Interviewer: A valine on a loop of YabP, a sporulation protein from Clostridiaceae, sits where both chains of an antibody Fv meet it.

The YabP target sequence is: MEGEKNINRFDKHSIKLDARKKLELTGVVEVISFSEESVTLETCMGGLLIKGSNMKVSVLNVENGDMCIDGFINSLAYVSKDKTKKESILKKMFK

The starting Fv is: VH: QVQLVQSGAEVKKPGSSVKVSCKASGYTFKKHYMHWVRQAPGQGLEWMGIITPKNGATYYNQRFKGRVTITADESTSTAYMELSSLRSEDTAVYYCARDDNLSLSLDYWGQGTLVTVSS VL: DIVMTQTPLSLSVTPGQPASISCRSSQSLVFFRGDQLLHWYLQKPGQSPQLLIYKASNRASGVPDRFSGSGSGTDFTLKISRVEAEDVGVYYCMQGLYMPTTFGQGTKLEIK

A model of the two together, with the target as the first chain:
């Protein structure tokens, strides 16, 4: 699977949040869902739920796993370490 | 060689729906996001939304207020755009366009599908 | 939404002469690591748009080297060093940084 090329980047997940407005992420493996209020990601360090308002979301750069969000950021929450449970929880959140 | 082939022109009545297809070939369909862009006669380009064919995740331009639905069928390498509650202002050429995902540009475009909405 | 503003909206050029099209964004298009997520497309008469320049300055495959792109941050320029008859059409800039992706109004290039 093509996503396998990014597995070896486990130590490269980072987030940088500037003024609760600009969020820069690395190590993003896959976008599960995105909207102006909610972005759910799979990262090499687990699932990540980002909530906010008027969020402008970039398209994922597959080569680097790089992604940006610009908007008002309310919360960032990592979810279950178990990949099977994590994917199930994330899918249920979006129906 | 990458190709995006869209379904043929359609004439629709106000209030109805249209579903445009975009068949992809020449690349691994699920590796590239697909965008939909429209162009009203004599006007510029208007972005409608995006789908990630791998998992079906979508992001829509809020100007369409839930009238647009974008889907994809991995087994046939085909993306779809459905626009409901059609108005005369929806008369346009509708394009699918592939995201390069590496440069974040629209590197290949379908031939366009003219949708005419008239009473 | 990021507003993209092109100038001029129409351009009439004698064959063999240069042409220049400006594009300005309402906010910076610098992605972290320095990439400028500004792209240029040409829509020839009766055709779909085609990618000319990606990431401000990189020519797409098959695009002649008389086309060049430059700029940074919010100000970008597409240049054609010697306009040819086949260059007729409408040129669009597009920001690829944030969704909704947005285009400039277009610049119609005609041969004089």
């Amino acid at each position: 699977m093509e996503g396998e090329k990014n597995i070896n980047r486990f130590d490269k997940h980072s987030i940088k949040l500037d003024a609760r407005k600009k969020l820069e992420l690395t190590g993003v493996v896959e976008v599960i869902s995105f909207s102006e209020e909610s972005v759910t990601l799979e990262t090499c360090m687990g699932g990540l739920l980002i909530k906010g308002s008027n969020m402008k979301v970039s398209v994922l750069n597959v080569e680097n796993g790089d992604m940006c969000i610009d908007g008002f950021i309310n919360s960032l929450a990592y979810v279950s370490k178990d990949k099977t449970k994590k994917e199930s929880i994330l899918k249920k959140m979006f129906k | 060689q990458v190709q995006l082939v869209q379904s043929g022109a359609e004439v629709k009545k106000p209030g109805s729906s249209v579903k445009v297809s975009c068949k992809a070939s020449g690349y691994t369909f699920k590796k590239h996001y697909m965008h939909w862009v429209r162009q009203a006669p004599g006007q510029g380009l208007e972005w409608m939304g995006i789908i990630t064919p791998k998992n079906g995740a979508t992001y829509y331009n809020q100007r369409f207020k839930g009238r647009v639905t974008i889907t994809a069928d991995e087994s046939t390498s085909t993306a779809y755009m459905e626009l409901s509650s059609l108005r005369s202002e929806d008369t346009a050429v509708y394009y699918c366009a592939r995201d390069d995902n590496l440069s974040l540009s629209l590197d290949y475009w379908g031939q366009g599908t003219l949708v005419t909405v008239s009473s | 939404d990021i507003v993209m503003t092109q100038t001029p909206l129409s351009l009439s050029v004698t064959p063999g002469q240069p042409a220049s099209i400006s594009c300005r964004s309402s906010q910076s298009l610098v992605f972290f690591r320095g990439d400028q997520l500004l792209h240029w497309y040409l829509q020839k008469p009766g055709q779909s748009p085609q990618l000319l320049i990606y990431k401000a300055s990189n020519r797409a495959s098959g695009v002649p080297d008389r086309f060049s792109g430059s700029g940074s941050g919010t100000d970008f320029t597409l240049k054609i060093s010697r306009v040819e008859a086949e260059d007729v059409g409408v040129y669009y800039c597009m920001q690829g940084l944030y969704m909704p992706t947005t285009f400039g109004q277009g610049t119609k290039l005609e041969i004089k």

How should I read the comparisons?

Designer: Every structure and outcome here is computed, with none measured at the bench. Numbering runs sequentially along each chain, making that valine target Val59. Each candidate is built on the best so far, the working design, and compared with it.

Interviewer: Heavy Tyr33 in CDR-H1 rests against target Val59 and Leu60, and heavy Leu104 in CDR-H3 against target Val59 and Asn61. Would you expect heavy Tyr33Gln/Leu104Asn to loosen the hold?

Designer: Yes, the predicted hold loosens greatly, and no reliable bound structure emerges. Polar amides probably cover this hydrophobic patch poorly, though their effects can't be separated.

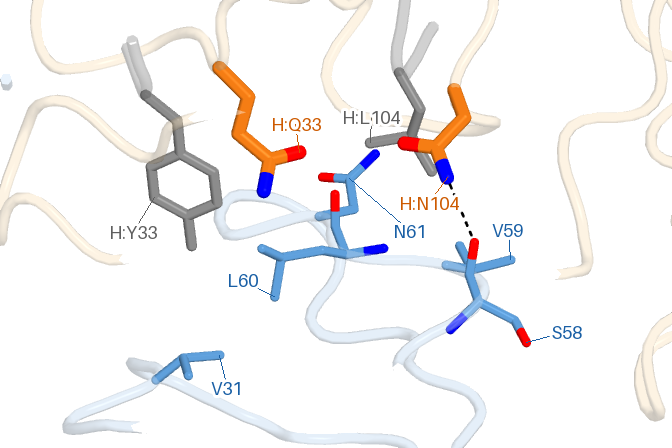
Heavy Tyr33Gln/Leu104Asn near target Val59, Leu60 and Asn61, with old side chains gray, new ones orange and target residues blue. These views use one predicted model apiece and draw its polar contacts as dashes; some don't hold up in repeat predictions, and the text doesn't count them.

Interviewer: Heavy Ile50 in CDR-H2 touches target Phe34 and Val59, while light Phe32 in CDR-L1 covers target Glu24, Thr26, Asp66 and Cys68. Is binding gained or reduced with heavy Ile50Leu/light Phe32Arg?

Designer: Sharply reduced in the prediction, with the new contacts uncertain. Leucine branches differently and arginine replaces a ring with a charge, so either could spoil the fit.

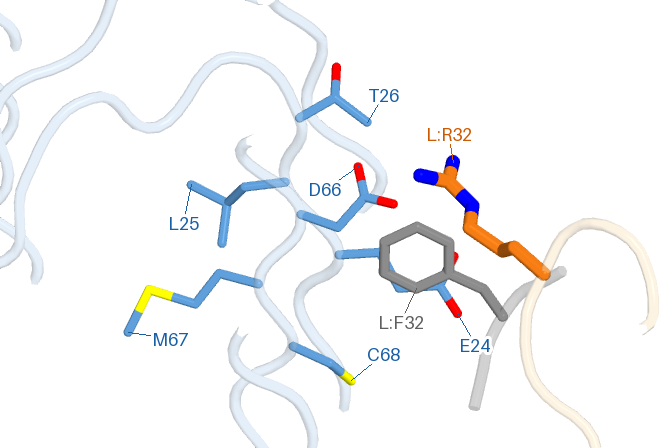
Light Phe32Arg near target Glu24, Thr26, Asp66 and Cys68.

Interviewer: Light Tyr98 in CDR-L3 lies against target Lys56, Ser58, Cys68 and Asp70. Would heavy Ile50Asn/light Tyr98Phe, which also changes that isoleucine, bind better or worse?

Designer: Much worse, as modelled, without a dependable placement. The cause could be polarity beside target Phe34, loss of the tyrosine hydroxyl, or both.

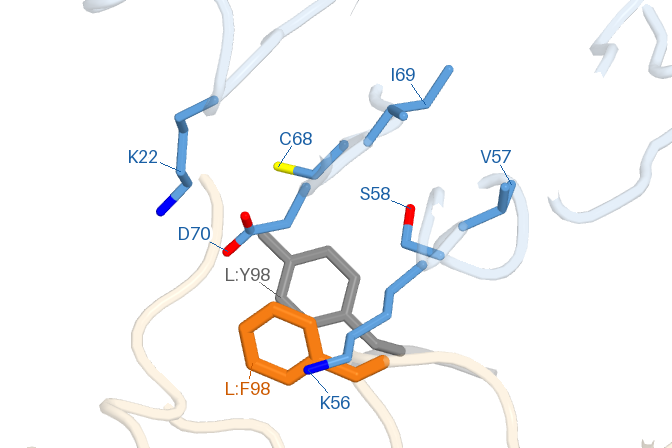
Light Tyr98Phe overlaid on the earlier pose, near target Lys56, Ser58 and Asp70.

Interviewer: Light Met99 touches target Phe34, Val57 and Val59, and shares a backbone hydrogen bond with that Val57. Pair its mutation with the earlier glutamine: is heavy Tyr33Gln/light Met99Phe a gain, loss or wash?

Designer: A large predicted loss, with no clear geometry. A rigid ring may not fit where methionine bends, but the heavy mutation could also be responsible.

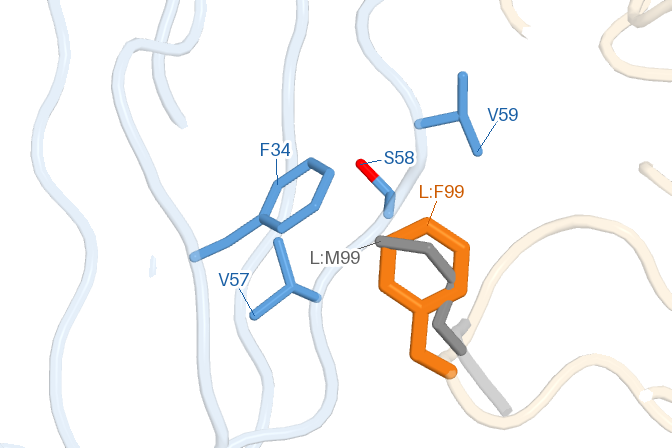
Light Met99Phe overlaid on the earlier pose, near target Phe34, Val57 and Val59.

Interviewer: Light Gln27 in CDR-L1 only grazes target Asp70. Does light Gln27Arg lose affinity?

Designer: Yes, predicted affinity falls, and the binding mode becomes uncertain. Arginine near aspartate looks attractive, so the contacts don't explain this.

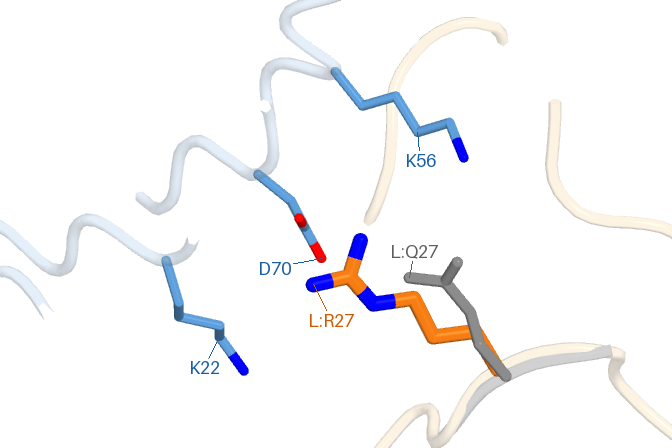
Light Gln27Arg overlaid on the earlier pose, near target Lys22, Lys56 and Asp70.

Interviewer: After light Gln27Asn, at that same glancing contact, does the Fv attach better?

Designer: No, it is predicted to attach far less well, and can't be placed reliably. Asparagine keeps the amide on a shorter arm, but so faint a contact hardly accounts for the drop.

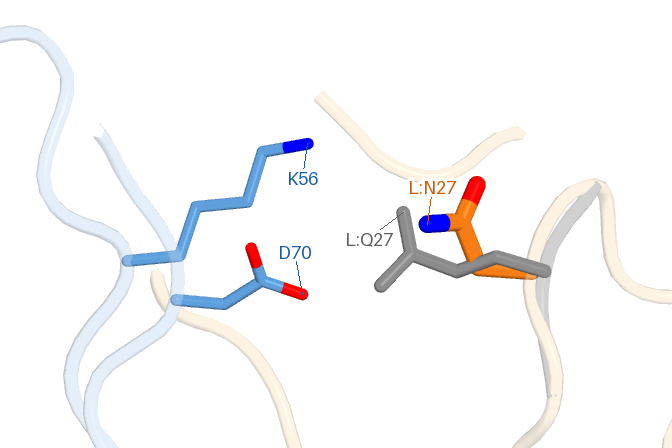
Light Gln27Asn overlaid on the earlier pose, near target Lys56 and Asp70.

Interviewer: Heavy Leu102 in CDR-H3 leans on target Glu63, and light Phe32 still covers the patch around target Glu24 and Asp66. Would you expect heavy Leu102Lys/light Phe32Met to loosen the hold?

Designer: No, the computed hold tightens greatly, and both mutations enter the working design. The lysine keeps the contact with target Glu63 and adds a salt bridge, while the methionine settles against target Glu24, Leu25, Asp66 and Met67. Charge pairing and a more adaptable side chain may both help, but neither is isolated here.

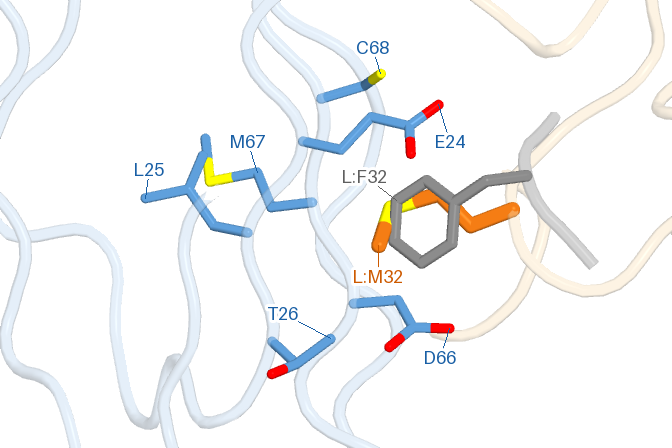
Light Phe32Met near target Glu24, Leu25, Asp66 and Met67.

Interviewer: Heavy Tyr59 in CDR-H2 now meets target Phe34, Ser35 and Val57, while light Gly96 in CDR-L3 has no consistent contact. Is binding gained or reduced with heavy Tyr59Trp/light Gly96Pro?

Designer: Predicted binding is heavily reduced, leaving no trustworthy contacts. Tryptophan may crowd the site, or proline may distort the loop.

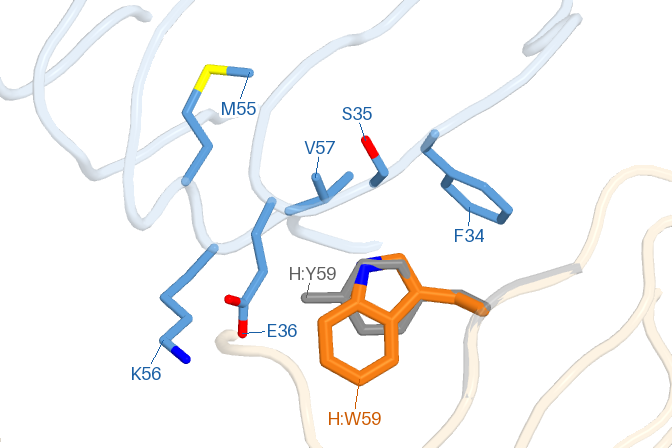
Heavy Tyr59Trp overlaid on the earlier pose, near target Phe34, Ser35 and Val57.

Interviewer: Heavy Tyr33 now just brushes target Val31, Leu60 and Val62, and light Leu97 skims target Ser58 and Val59. Would heavy Tyr33Asp/light Leu97Val bind better or worse?

Designer: Far worse, by prediction, with the complex unresolved. A carboxylate among hydrophobic residues is probably costly, though the valine could also disturb CDR-L3.

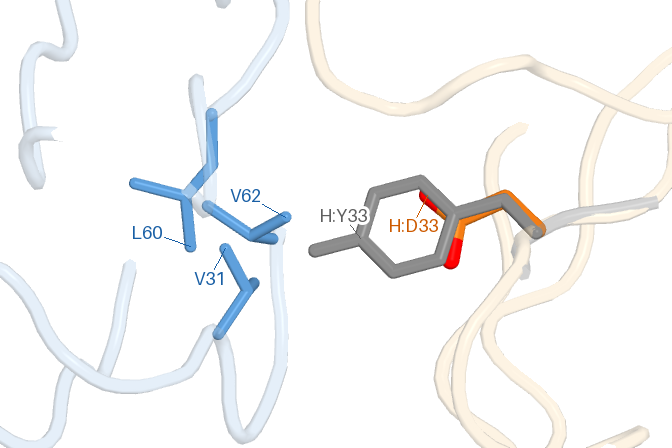
Heavy Tyr33Asp overlaid on the earlier pose, near target Val31, Leu60 and Val62.

Interviewer: Heavy Lys102 has its salt bridge to target Glu63. Quick check on heavy Lys102Tyr: gain, loss or wash?

Designer: A predicted wash, so lysine stays. Tyrosine still lies against target Glu63 without the bridge, suggesting that the charge pair is dispensable.

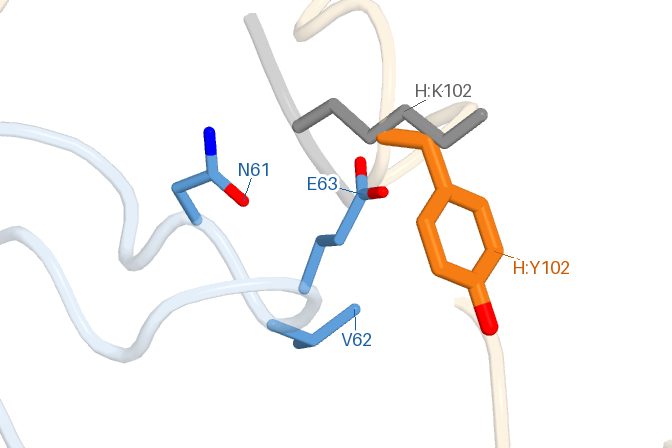
Heavy Lys102Tyr near target Asn61, Val62 and Glu63.

Interviewer: Heavy Ala57 in CDR-H2 lightly touches the target from Val31 to Phe34. Does heavy Ala57Asp lose affinity?

Designer: Yes, much of the predicted affinity goes, along with any clear placement. There may be too little room or water there for a charged group.

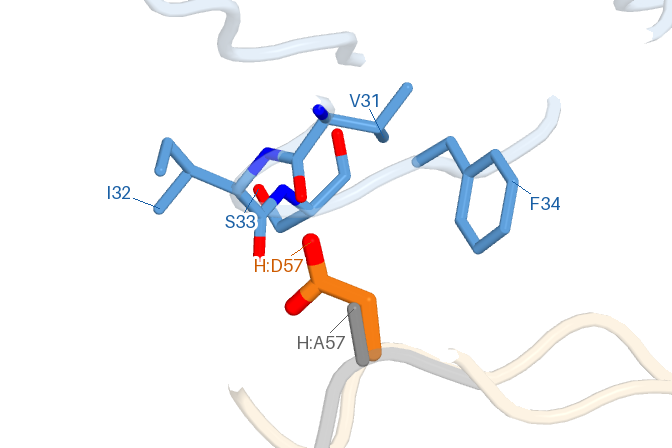
Heavy Ala57Asp overlaid on the earlier pose, near target Val31, Ile32, Ser33 and Phe34.

Interviewer: Heavy Thr58 grazes target Phe34, and light Met32 sits against target Glu24, Leu25, Asp66 and Met67. Does the Fv attach better after heavy Thr58Leu/light Met32Val?

Designer: No, modelled attachment is far poorer and the contacts uncertain. Valine may lack methionine's reach, although the heavy mutation may contribute.

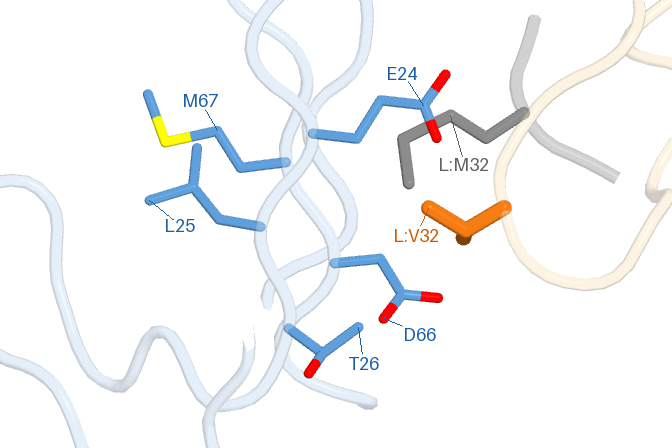
Light Met32Val near target Glu24, Leu25, Asp66 and Met67.

Interviewer: Light Arg33 in CDR-L1 forms a salt bridge with target Asp66. Would you expect light Arg33Thr to loosen the hold?

Designer: Yes, severely in the prediction, and no convincing complex remains. Threonine is short and neutral, so it presumably gives up both packing and charge pairing.

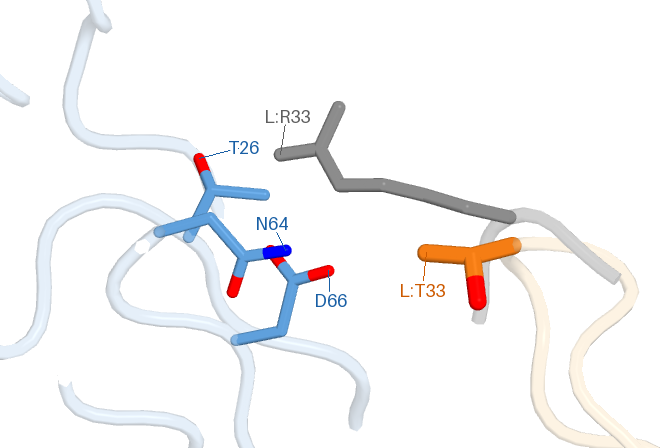
Light Arg33Thr overlaid on the earlier pose, near target Thr26, Asn64 and Asp66.

Interviewer: Light Leu37, also in CDR-L1, makes no lasting target contact, while light Met32 holds the same patch. Is binding gained or reduced with light Met32Leu/Leu37Asn?

Designer: Greatly reduced, as computed, with the geometry in doubt. Branched leucine may fit poorly, or asparagine may weaken the loop's support.

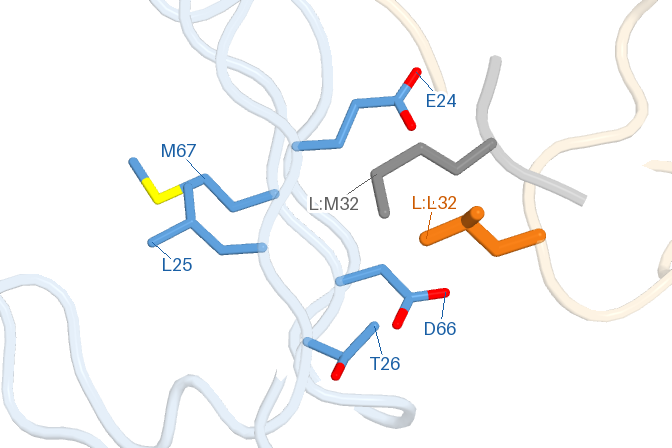
Light Met32Leu near target Glu24, Leu25, Asp66 and Met67.

Interviewer: Light Thr101 in CDR-L3 doesn't consistently reach the target. Would light Thr101Phe bind better or worse?

Designer: Better, in the prediction, and it joins the working design. The ring reaches target Val59, plausibly adding hydrophobic cover that threonine is too small to give.

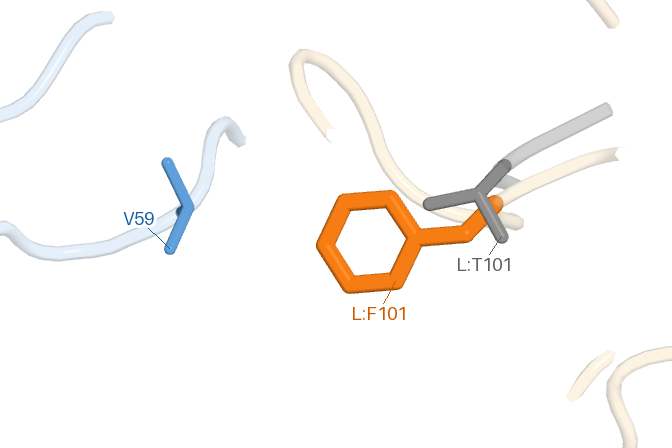
Light Thr101Phe near target Val59.

Interviewer: Light Met32 now touches target Glu24, Asp66, Met67 and Cys68. Light Met32Lys: gain, loss or wash?

Designer: A large computed loss, with no reliable arrangement. Despite the nearby acids, this spot seems to prefer nonpolar packing to a positive charge.

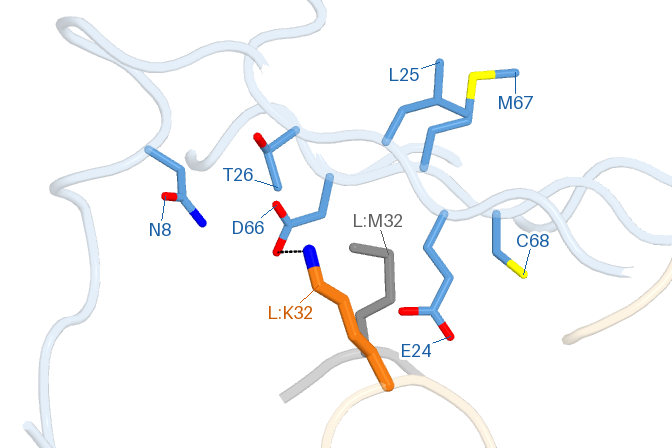
Light Met32Lys near target Glu24, Asp66, Met67 and Cys68.

Interviewer: Heavy Asp99 in CDR-H3 just reaches target Val59. Does heavy Asp99Gln lose affinity?

Designer: No, it gains predicted affinity and is kept. Glutamine only brushes target Val59 and Leu60. Elsewhere, heavy Asn101 gains contact with target Glu63, and heavy Tyr59 loses target Ser35. Removing a charge beside hydrophobic residues may help, but the contacts don't settle it.

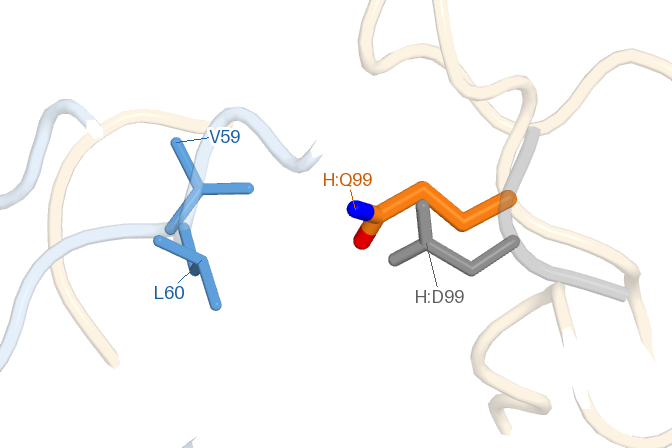
Heavy Asp99Gln near target Val59 and Leu60.

Interviewer: Which candidate ranks highest overall?

Designer: The one carrying heavy Asp99Gln/Leu102Lys and light Phe32Met/Thr101Phe. It is predicted to bind far better than the start, with a confidently modelled interface.

Its sequence is: VH: QVQLVQSGAEVKKPGSSVKVSCKASGYTFKKHYMHWVRQAPGQGLEWMGIITPKNGATYYNQRFKGRVTITADESTSTAYMELSSLRSEDTAVYYCARQDNKSLSLDYWGQGTLVTVSS VL: DIVMTQTPLSLSVTPGQPASISCRSSQSLVFMRGDQLLHWYLQKPGQSPQLLIYKASNRASGVPDRFSGSGSGTDFTLKISRVEAEDVGVYYCMQGLYMPFTFGQGTKLEIK

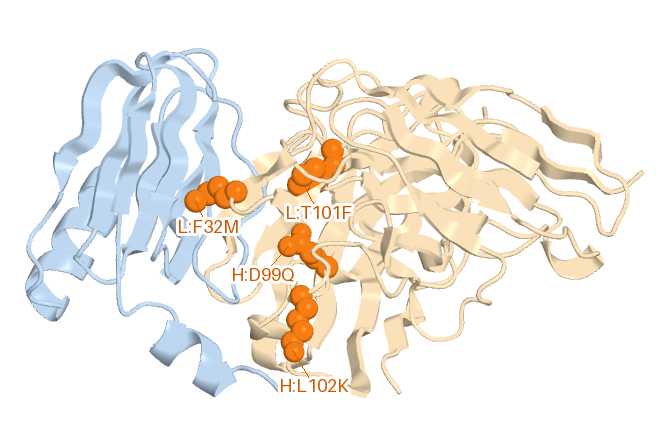
The whole final complex, with the target pale blue, the Fv pale orange and side chains that differ from the start as orange spheres.

Interviewer: What does this target want from a binder?

Designer: The predictions favor hydrophobic cover for target Val59, supplied by heavy Leu104 and light Phe31 and Phe101, and for target Phe34, supplied by heavy Tyr59 and light Met99. Light Leu97 and Met99 make backbone hydrogen bonds to target Val59 and Val57 respectively, with the ring of light Tyr98 lying alongside.

Around that core, they favor partners for the target's acids: light Arg33 for Asp66, heavy Lys54 and Asn55 for Glu30, and heavy Gln62 for Glu36, though only the arginine is probed by mutation. Heavy position 102 accepts lysine or tyrosine, and its salt bridge is absent from the final model. The best design has flexible, nonpolar methionine at light 32 and neutral glutamine at heavy 99.

The predictions argue against lysine at light 32, aspartate at heavy 57, threonine at light 33, and arginine or asparagine at light 27. They also favor keeping heavy Tyr33 and Ile50, although that evidence comes only from paired mutations.